Tuning an antibody Fv against a winged helix-turn-helix protein

Our target is a winged helix-turn-helix domain-containing protein: MKPEEVFGINAGKVWKILKNSGPLSARDIANKTGLKLTDVYAALGWLGREGKIEIIPPKKPGKGKTLYILTE

We start from this Fv, with VH and VL each numbered sequentially: VH: QVQLVQSGAEVKKPGASVKVSCKASGYTSPYPATNWMRQAPGQGLEWMGWIIRGYDITTYADKFQGRVTFTLDTSISTAYMELSRLRSDDTAVYYCARRLVRSGGRGRRRIIWGQGTLVTVSS VL: DVVMTQSPLSLPVTLGQPASISCRSSQSLLDELGHNGLHWYLQKPGQSPQLLIYLASNRASGVPDRFSGSGSGTDFTLKISRVEAEDVGVYYCMQTVNLRKTFGQGTKLEIK

Computed backbone of the complex, before any changes:
Amino acid sequence: MKPEEVFGINAGKVWKILKNSGPLSARDIANKTGLKLTDVYAALGWLGREGKIEIIPPKKPGKGKTLYILTE
Amino acid sequence: QVQLVQSGAEVKKPGASVKVSCKASGYTSPYPATNWMRQAPGQGLEWMGWIIRGYDITTYADKFQGRVTFTLDTSISTAYMELSRLRSDDTAVYYCARRLVRSGGRGRRRIIWGQGTLVTVSS
Amino acid sequence: DVVMTQSPLSLPVTLGQPASISCRSSQSLLDELGHNGLHWYLQKPGQSPQLLIYLASNRASGVPDRFSGSGSGTDFTLKISRVEAEDVGVYYCMQTVNLRKTFGQGTKLEIK
């Protein structure tokens, strides 16, 4: 399986969980999808470049978690 | 084609409030973030905040906290920005902007801006 | 808030020549996805701003390839390889890494 096909499959899993349960942190996504955290970040990067997510950073740097939300 | 159409220019006295509308037409995403910006005459762009439909996520820039309110009326695809306790230095063109999101998400990013609404605050 | 500093603030350019605009941030704009949350806008005279470059180096839809962006972390550059008359206006950088987004002061590009 080509790397871009793996990214597409993982991006689809992350997209679905955000559709159903967002906003979520990367760790929440990992827990809900069963993906490794590194694979979640790769999938989020893929979705982010496609314009499918918004990033909601914590109110204070270093305090709290970055959240991800589906824009579609 | 997707357009953001804003309400017309307004003249207000200090202490009053103004409510600017921003209506999306052509393509309506069920989930858009709407950003609000302003630009005082001869000055640069200033981000006022944003509102995200469906999750009740609203962020205001510190400068406007307590004076600005963003709302949505999804039945008519319209976002609103209300600024209260107006001062003369609130005179500016106010803009809304949204990311254009398409099914599939292919291609380069696109952001559409409304035409701007001049709000003049004078005694 | 993240302070965005542009240089120069006024940029007279001869038609057909290259132009370069700098944007410096008070803190790194590299996000946890490995993207630089830095974007460039052009506001032509009498118009609303339009997106040129997103995530430091990606051209927005409809933007000619004479526009390019580069940089990482805190230092970013917008380049125009050959300035055309339609490129006149004010250029802004904007960061979206923090919860509260901020613009640079703007760079006014004029044909001399």

Every structure here, and the effect of every mutation, is inferred from computer prediction rather than measured.

1. We begin with VH S29D/Y55F/G104V, and predicted binding is much weaker. In the starting design, VH Y55 rests on target G22, P23 and I69, while VH G104 makes a backbone hydrogen bond to target K52. Losing the tyrosine hydroxyl or restricting the flexible glycine could disturb these contacts, but the candidate cannot be placed reliably, so we cannot check. The starting design remains our best so far, the incumbent.

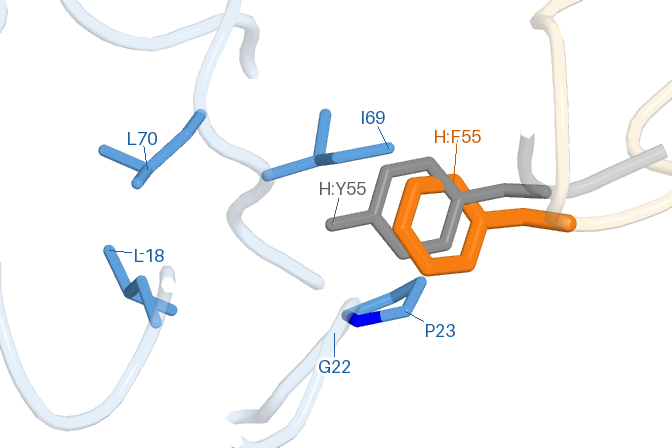
VH Y55F beside target G22, P23 and I69, with the old side chain gray, the new one orange and target residues blue. Only one of the repeated predictions is pictured each time, with dashes for its possible hydrogen bonds; only those that persist from model to model count as bonds in the text.

2. Next comes VH R110K with VL N98Y, and computed binding goes up. VH position 110 has no lasting contact either way, and the tyrosine only grazes target P57, as the asparagine did. Its neighbour VL L99, however, gains contact with target P58. Perhaps the larger ring helps settle CDR-L3, though we cannot separate the two mutations. Both enter the incumbent.

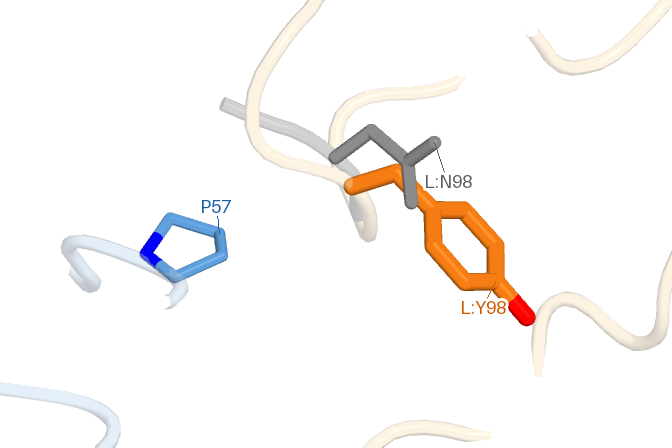
VL N98Y near target P57.

3. The pair VH I57V/R102Y is expected to reduce affinity. VH I57 leans on target I56, and valine, one carbon smaller, no longer holds that contact. The new tyrosine loses the arginine's faint touch on target E72. VH Y55 also trades target G22 and I69 for I56, suggesting that a small trim can rearrange nearby packing. We keep neither mutation.

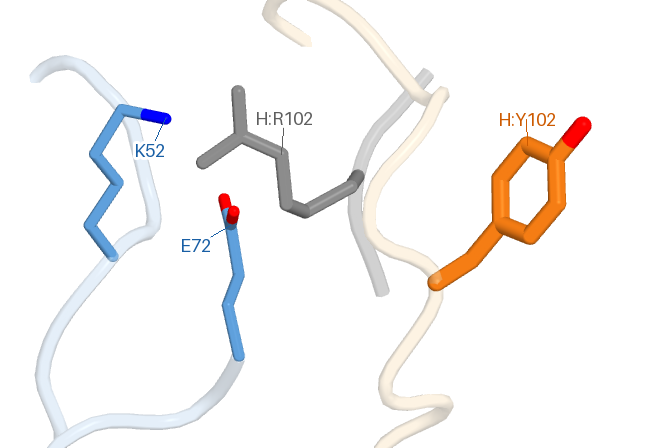
VH R102Y with target K52 and E72.

4. With VH Y55G/I57L/V101T, computed binding goes down. Glycine removes the ring that covers target G22, P23 and I69. The leucine meets target P23 and L67 instead of I56, and the threonine exchanges packing against target T71 for a hydrogen bond to the G51 backbone. The whole binder shifts, and its new contacts apparently do not repay the lost ones. The incumbent stays.

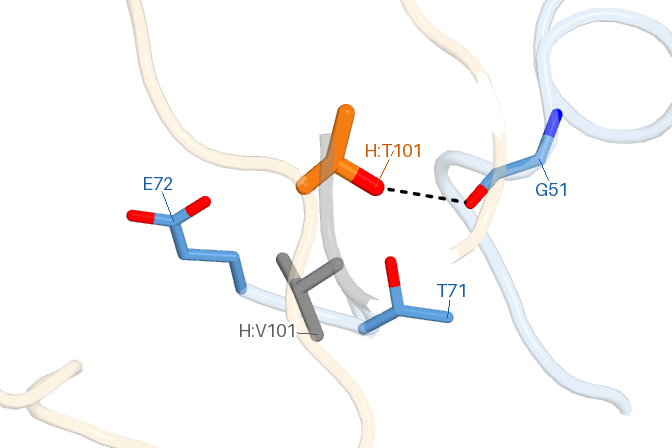
VH V101T among target G51, T71 and E72.

5. Now take VL D31I/N58D/L99I, for which predicted binding is far weaker. In the incumbent, VL N58 hydrogen-bonds to target R49, and VL L99 lies along target P57, P58 and K59. Isoleucine branches closer to the backbone than leucine and may fit that loop poorly. With no dependable structure for this candidate, that remains a guess, and we drop all three.

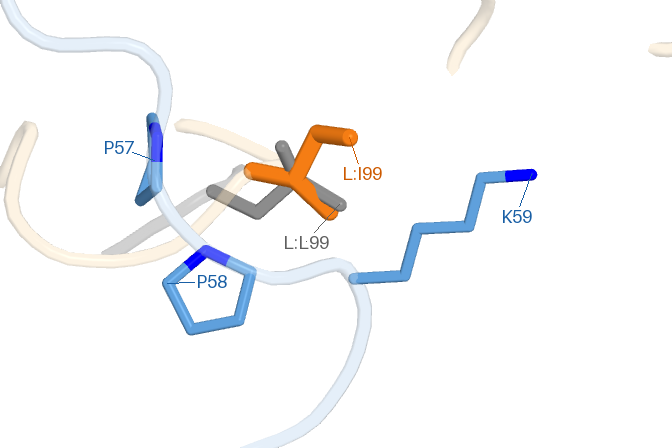
VL L99I beside target P57, P58 and K59.

6. VH R53K/Y55L is expected to reduce affinity. VH position 53 makes no steady contact as arginine or lysine. Leucine at VH position 55 still reaches target P23 and I69 but misses G22, and VL L99 lets go of target P58. A broad, flat ring plausibly covers this patch better than a branched side chain does. The incumbent is unchanged.

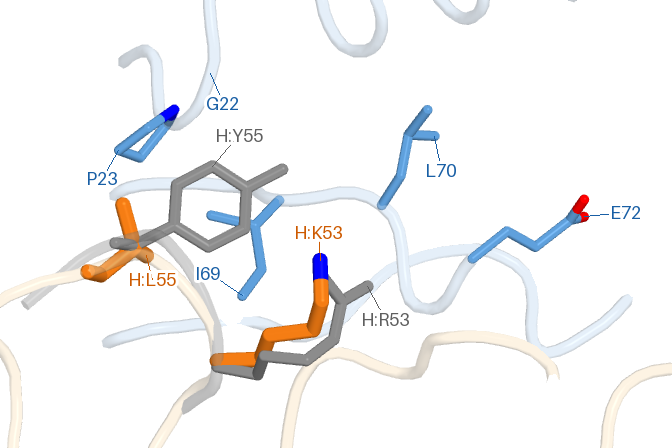
VH R53K/Y55L with target G22, P23, I69 and E72.

7. When VH Y55Q joins VL D31W/V97F, computed binding goes down sharply. The incumbent's VL D31 and V97 only brush target I55 and P57, respectively, and there may be no room for large rings there. Glutamine meanwhile replaces a well-packed aromatic with a flexible polar group. No trustworthy binding arrangement emerges to distinguish these explanations, and nothing carries forward.

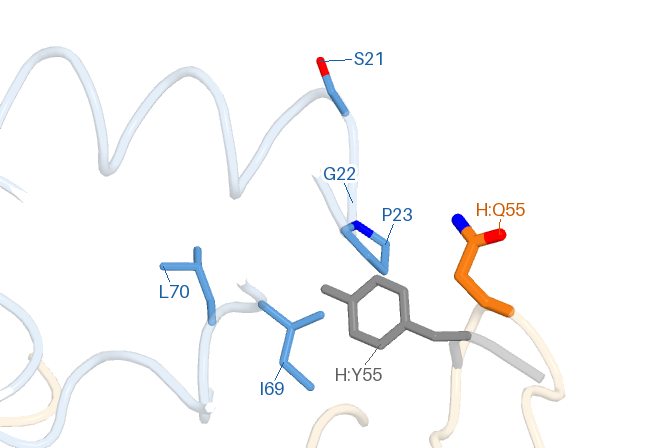
VH Y55Q near target S21, G22, P23 and I69.

8. For VL E32V/L33M/L99Y, predicted binding is much weaker. Valine cannot make the glutamate's hydrogen bonds to target T66 and Y68. Methionine keeps target L44, I55 and Y68 and adds I53, but leaves Y41 and G45 on the helix. The tyrosine misses target P57, and VL R100 comes close to the similarly positive target K59. Any of these could contribute, and we set the candidate aside.

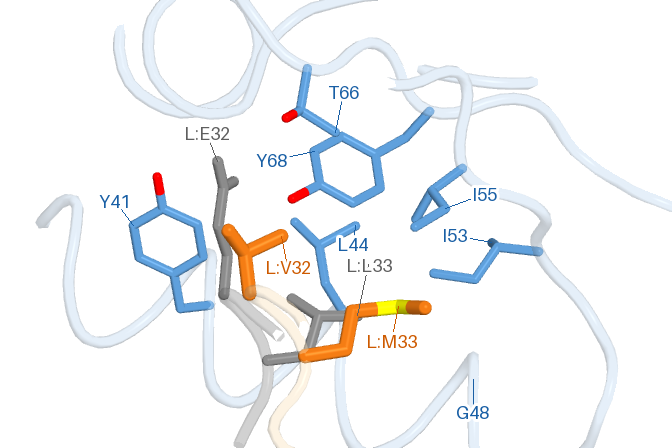
VL E32V/L33M facing target Y41, L44, I55, T66 and Y68.

9. Combining VH P30T/W50Y with VL E32T is expected to reduce affinity greatly. In the incumbent, VH P30 touches target E72, VH W50 sits against target E54, and VL E32 hydrogen-bonds to target T66 and Y68. Tyrosine offers less surface than tryptophan, and threonine has less reach than glutamate. The candidate's placement is too uncertain to confirm either reason, and the incumbent stands.

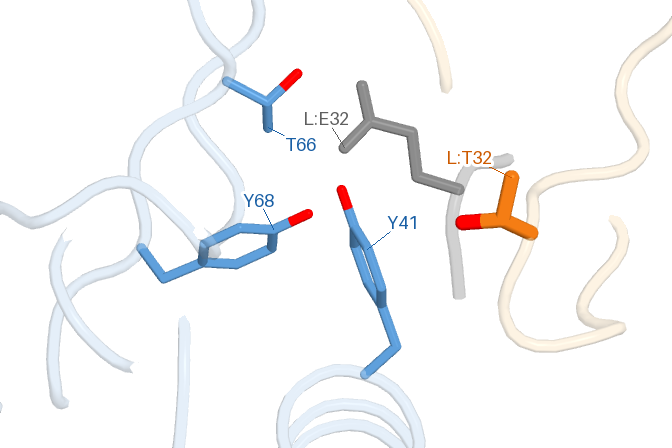
VL E32T, overlaid on the incumbent's pose, with target Y41, T66 and Y68.

10. The next candidate carries VH Y55K/I57L and VL L33F, and computed binding goes down a long way. Lysine holds none of the tyrosine's contacts, and VH L57 meets target P23 instead of I56. The phenylalanine gains target G48 and I53 but gives up Y41 and L44. The binder changes position, possibly to accommodate that bulkier ring. We retain the incumbent.

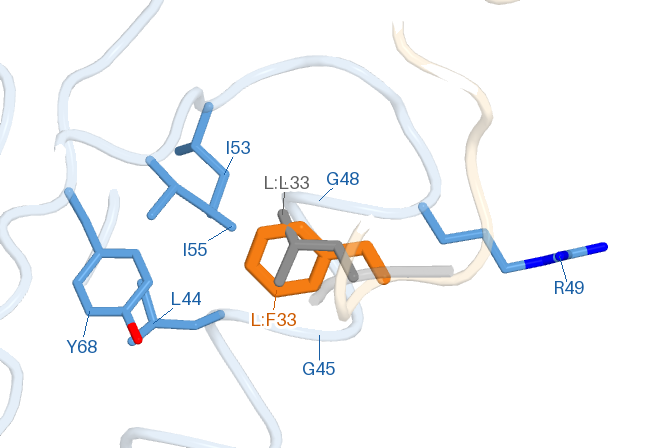
VL L33F, with the earlier binder overlaid on the new pose, among target L44, G45, G48, I53, I55 and Y68.

11. With VH R53K/G54H and VL K101F, predicted binding is stronger. Neither VH position holds a steady contact before or after. The phenylalanine, though, settles against target P57, which the lysine hardly reached. VH W50 joins it there, and VL Y98 gains target P58. Aromatic faces suit proline rings, which may outweigh losses such as the hydrogen bond from VL E32 to target T66. All three mutations carry forward and share the credit.

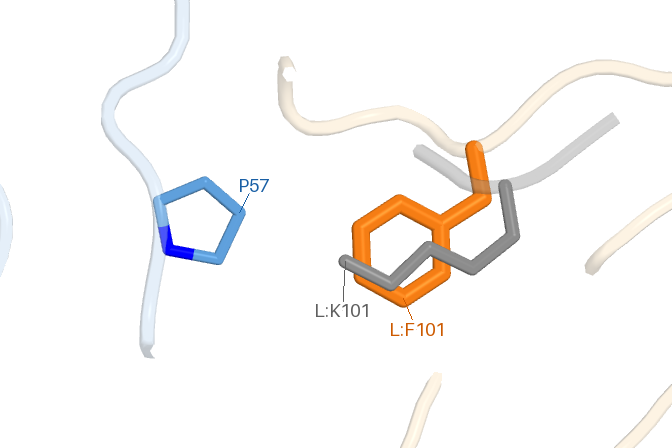
VL K101F next to target P57.

12. In CDR-H3, VH V101T/S103P/G105P is expected to reduce affinity. Threonine is about the size of valine but more polar, and it loses the packing against target T71 and E72. The prolines add almost nothing: VH P103 has no stable contact, and VH P105 only skims target R49. They may also restrict the loop's shape. The incumbent holds.

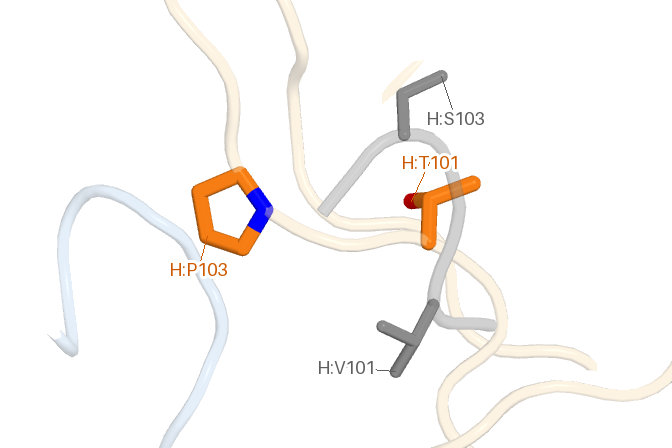
VH V101T/S103P, with the earlier binder overlaid on the new pose and no target residue near enough to draw.

13. Consider VH S29L/P30K with VL H35N: computed binding goes up. The lysine lies against target E72, where the incumbent's proline has no steady contact. A positive side chain should suit this acidic end of the target, although no salt bridge appears. The other two mutations give up a light touch on target T71 and packing against G45, so the contacts explain the gain only partly. This candidate becomes the incumbent.

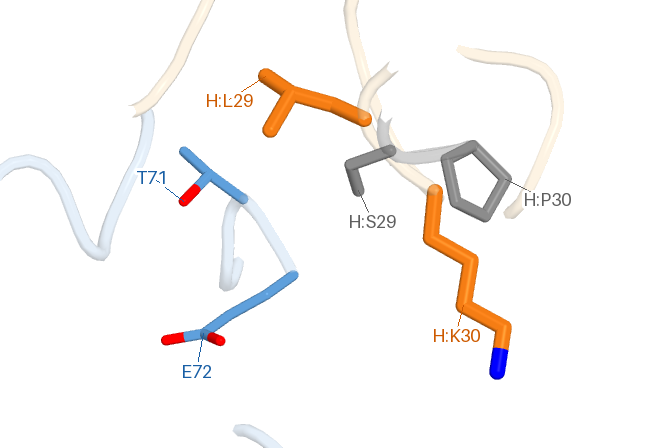
VH S29L/P30K beside target T71 and E72.

14. Pair VH Y55G/V101T with VL F101Y, and predicted binding is weaker. The threonine keeps target T71 this time, and the new tyrosine keeps target P57. The conspicuous loss is at VH position 55, where glycine abandons target G22, P23 and I69. VH H54 takes over target I69 from VH I52, but that seems too little compensation. We discard these mutations.

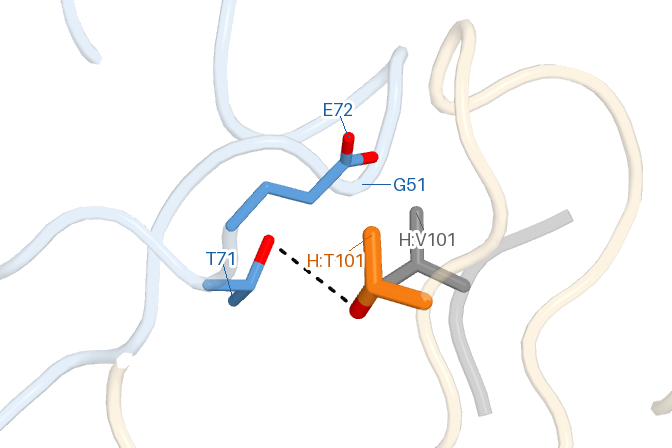
VH V101T near target G51, T71 and E72.

15. For VH K30R/A33K/I57F, computed binding goes down. VH K33 forms a salt bridge with target E54, and the phenylalanine adds target P23 and I69 to I56. However, VH R30 scarcely reaches target E72, VH R99 loses its hydrogen bond to the target I53 backbone, and VH R106 approaches the positive target R49. Attractive local gains may thus carry costs elsewhere. The incumbent remains.

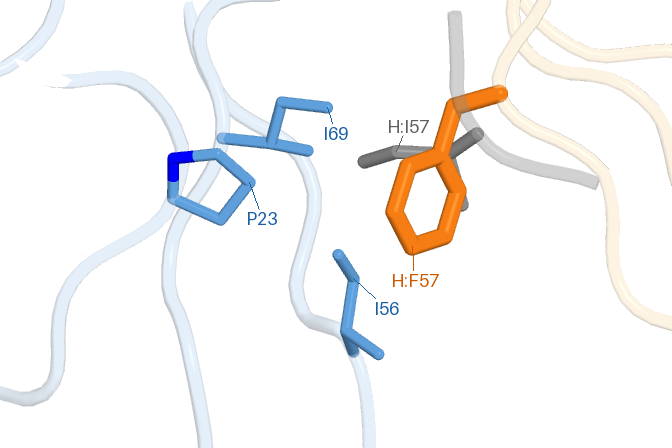
VH I57F, with the earlier binder overlaid on the new pose, beside target P23, I56 and I69.

16. VH A33N/Y55Q/V101Q is expected to reduce affinity. The asparagine gains a hydrogen bond to target E54, but VH Q55 only brushes target G22 and P23, and VH Q101 leaves target T71. Further hydrogen bonds form to target E72 and R49, yet these polar contacts appear not to replace the lost packing. We keep none of the three.

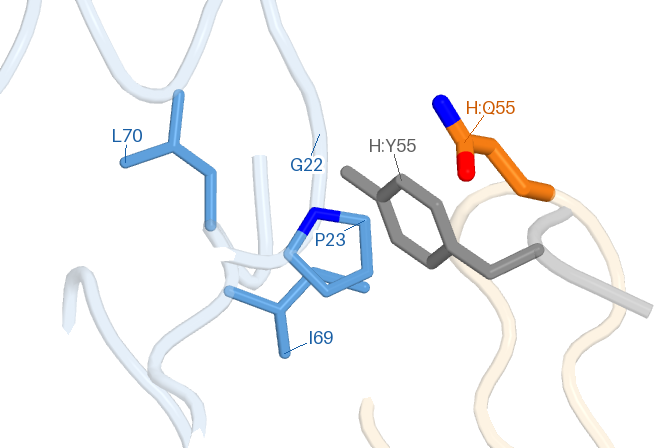
VH Y55Q with target G22, P23, I69 and L70.

17. With VH Y55L and VL V97A/F101Y, predicted binding is weaker. Both VL positions keep their contacts, while the leucine again misses target G22. Elsewhere, VH W50 loses target P57, VH I52 loses target I69, and VH R99 loses its bond to the target I53 backbone. This fits a role for VH Y55 in supporting nearby packing, without isolating it. The incumbent stays.

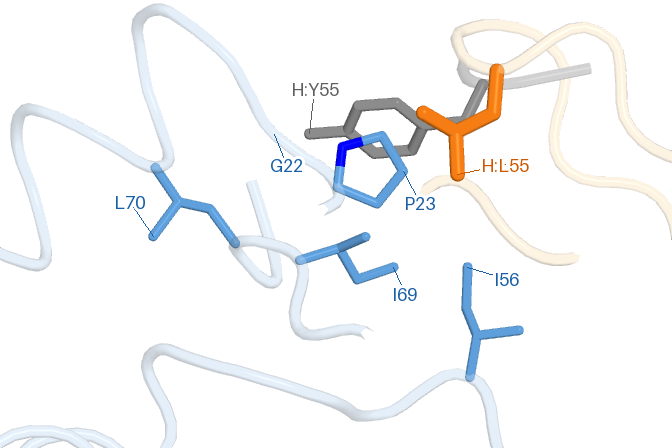
VH Y55L among target G22, P23, I56 and I69.

18. VH K30T/A33S with VL Y98F leaves predicted binding about the same. Phenylalanine covers target P58 through P61 just as tyrosine does, suggesting the hydroxyl is dispensable there. The threonine loses target E72, and VH R99 loses its bonds to target I53 and E54. The serine's new hydrogen bond to target E54 may compensate. With no clear gain, we keep the incumbent.

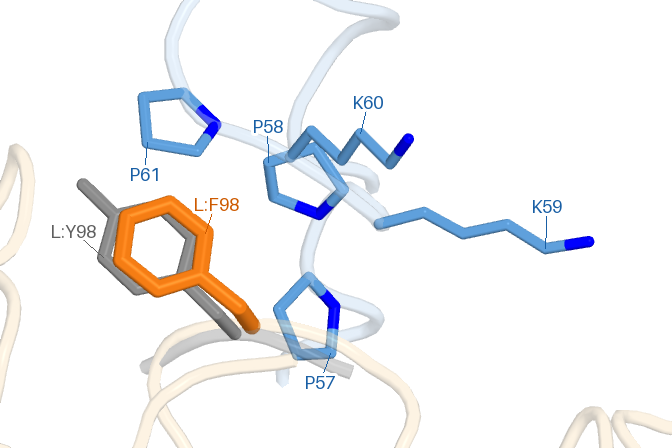
VL Y98F along target P57, P58, K59, K60 and P61.

Our best design is therefore candidate 13, which accumulates VH S29L/P30K/R53K/G54H/R110K and VL H35N/N98Y/K101F. Its interface is modelled with confidence, and its predicted binding is much stronger than that of the starting design. Here is its sequence: VH: QVQLVQSGAEVKKPGASVKVSCKASGYTLKYPATNWMRQAPGQGLEWMGWIIKHYDITTYADKFQGRVTFTLDTSISTAYMELSRLRSDDTAVYYCARRLVRSGGRGRRKIIWGQGTLVTVSS VL: DVVMTQSPLSLPVTLGQPASISCRSSQSLLDELGNNGLHWYLQKPGQSPQLLIYLASNRASGVPDRFSGSGSGTDFTLKISRVEAEDVGVYYCMQTVYLRFTFGQGTKLEIK

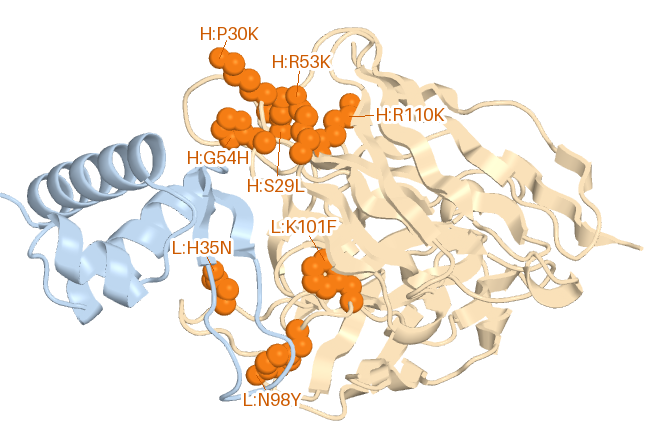
The whole final complex, with the target pale blue, the binder pale orange and side chains that differ from the start as orange spheres.

So what does this target want? Along its proline-rich loop, from P57 to P61, the predictions favor aromatic and nonpolar side chains. VL F101 and VH W50 meet target P57, VL Y98 spans target P58 to P61, and VL L99 adds packing and a backbone hydrogen bond. At target Y41, L44, T66 and Y68, they favor the pairing of VL E32, a long hydrogen-bond acceptor, with the compact, hydrophobic VL L33.

Around target G22, P23, I56 and I69, the predictions favor VH Y55 flanked by VH I52 and I57. Every candidate that replaces this tyrosine fares worse, though always alongside other mutations. At target T71 and E72, they favor the small nonpolar VH V101, the aromatic VH Y31 and the positive VH K30. Target E54 pairs with VH R99, although one candidate loses both that salt bridge and the lysine at little net cost.

The predictions argue against shrinking or swapping the residues that already fit, exchanging packing for scattered hydrogen bonds, and bringing more positive charge near target R49 or K59. Because the mutations come in groups, these remain inferences. The candidates that advance keep the central contact residues and change positions around their edges.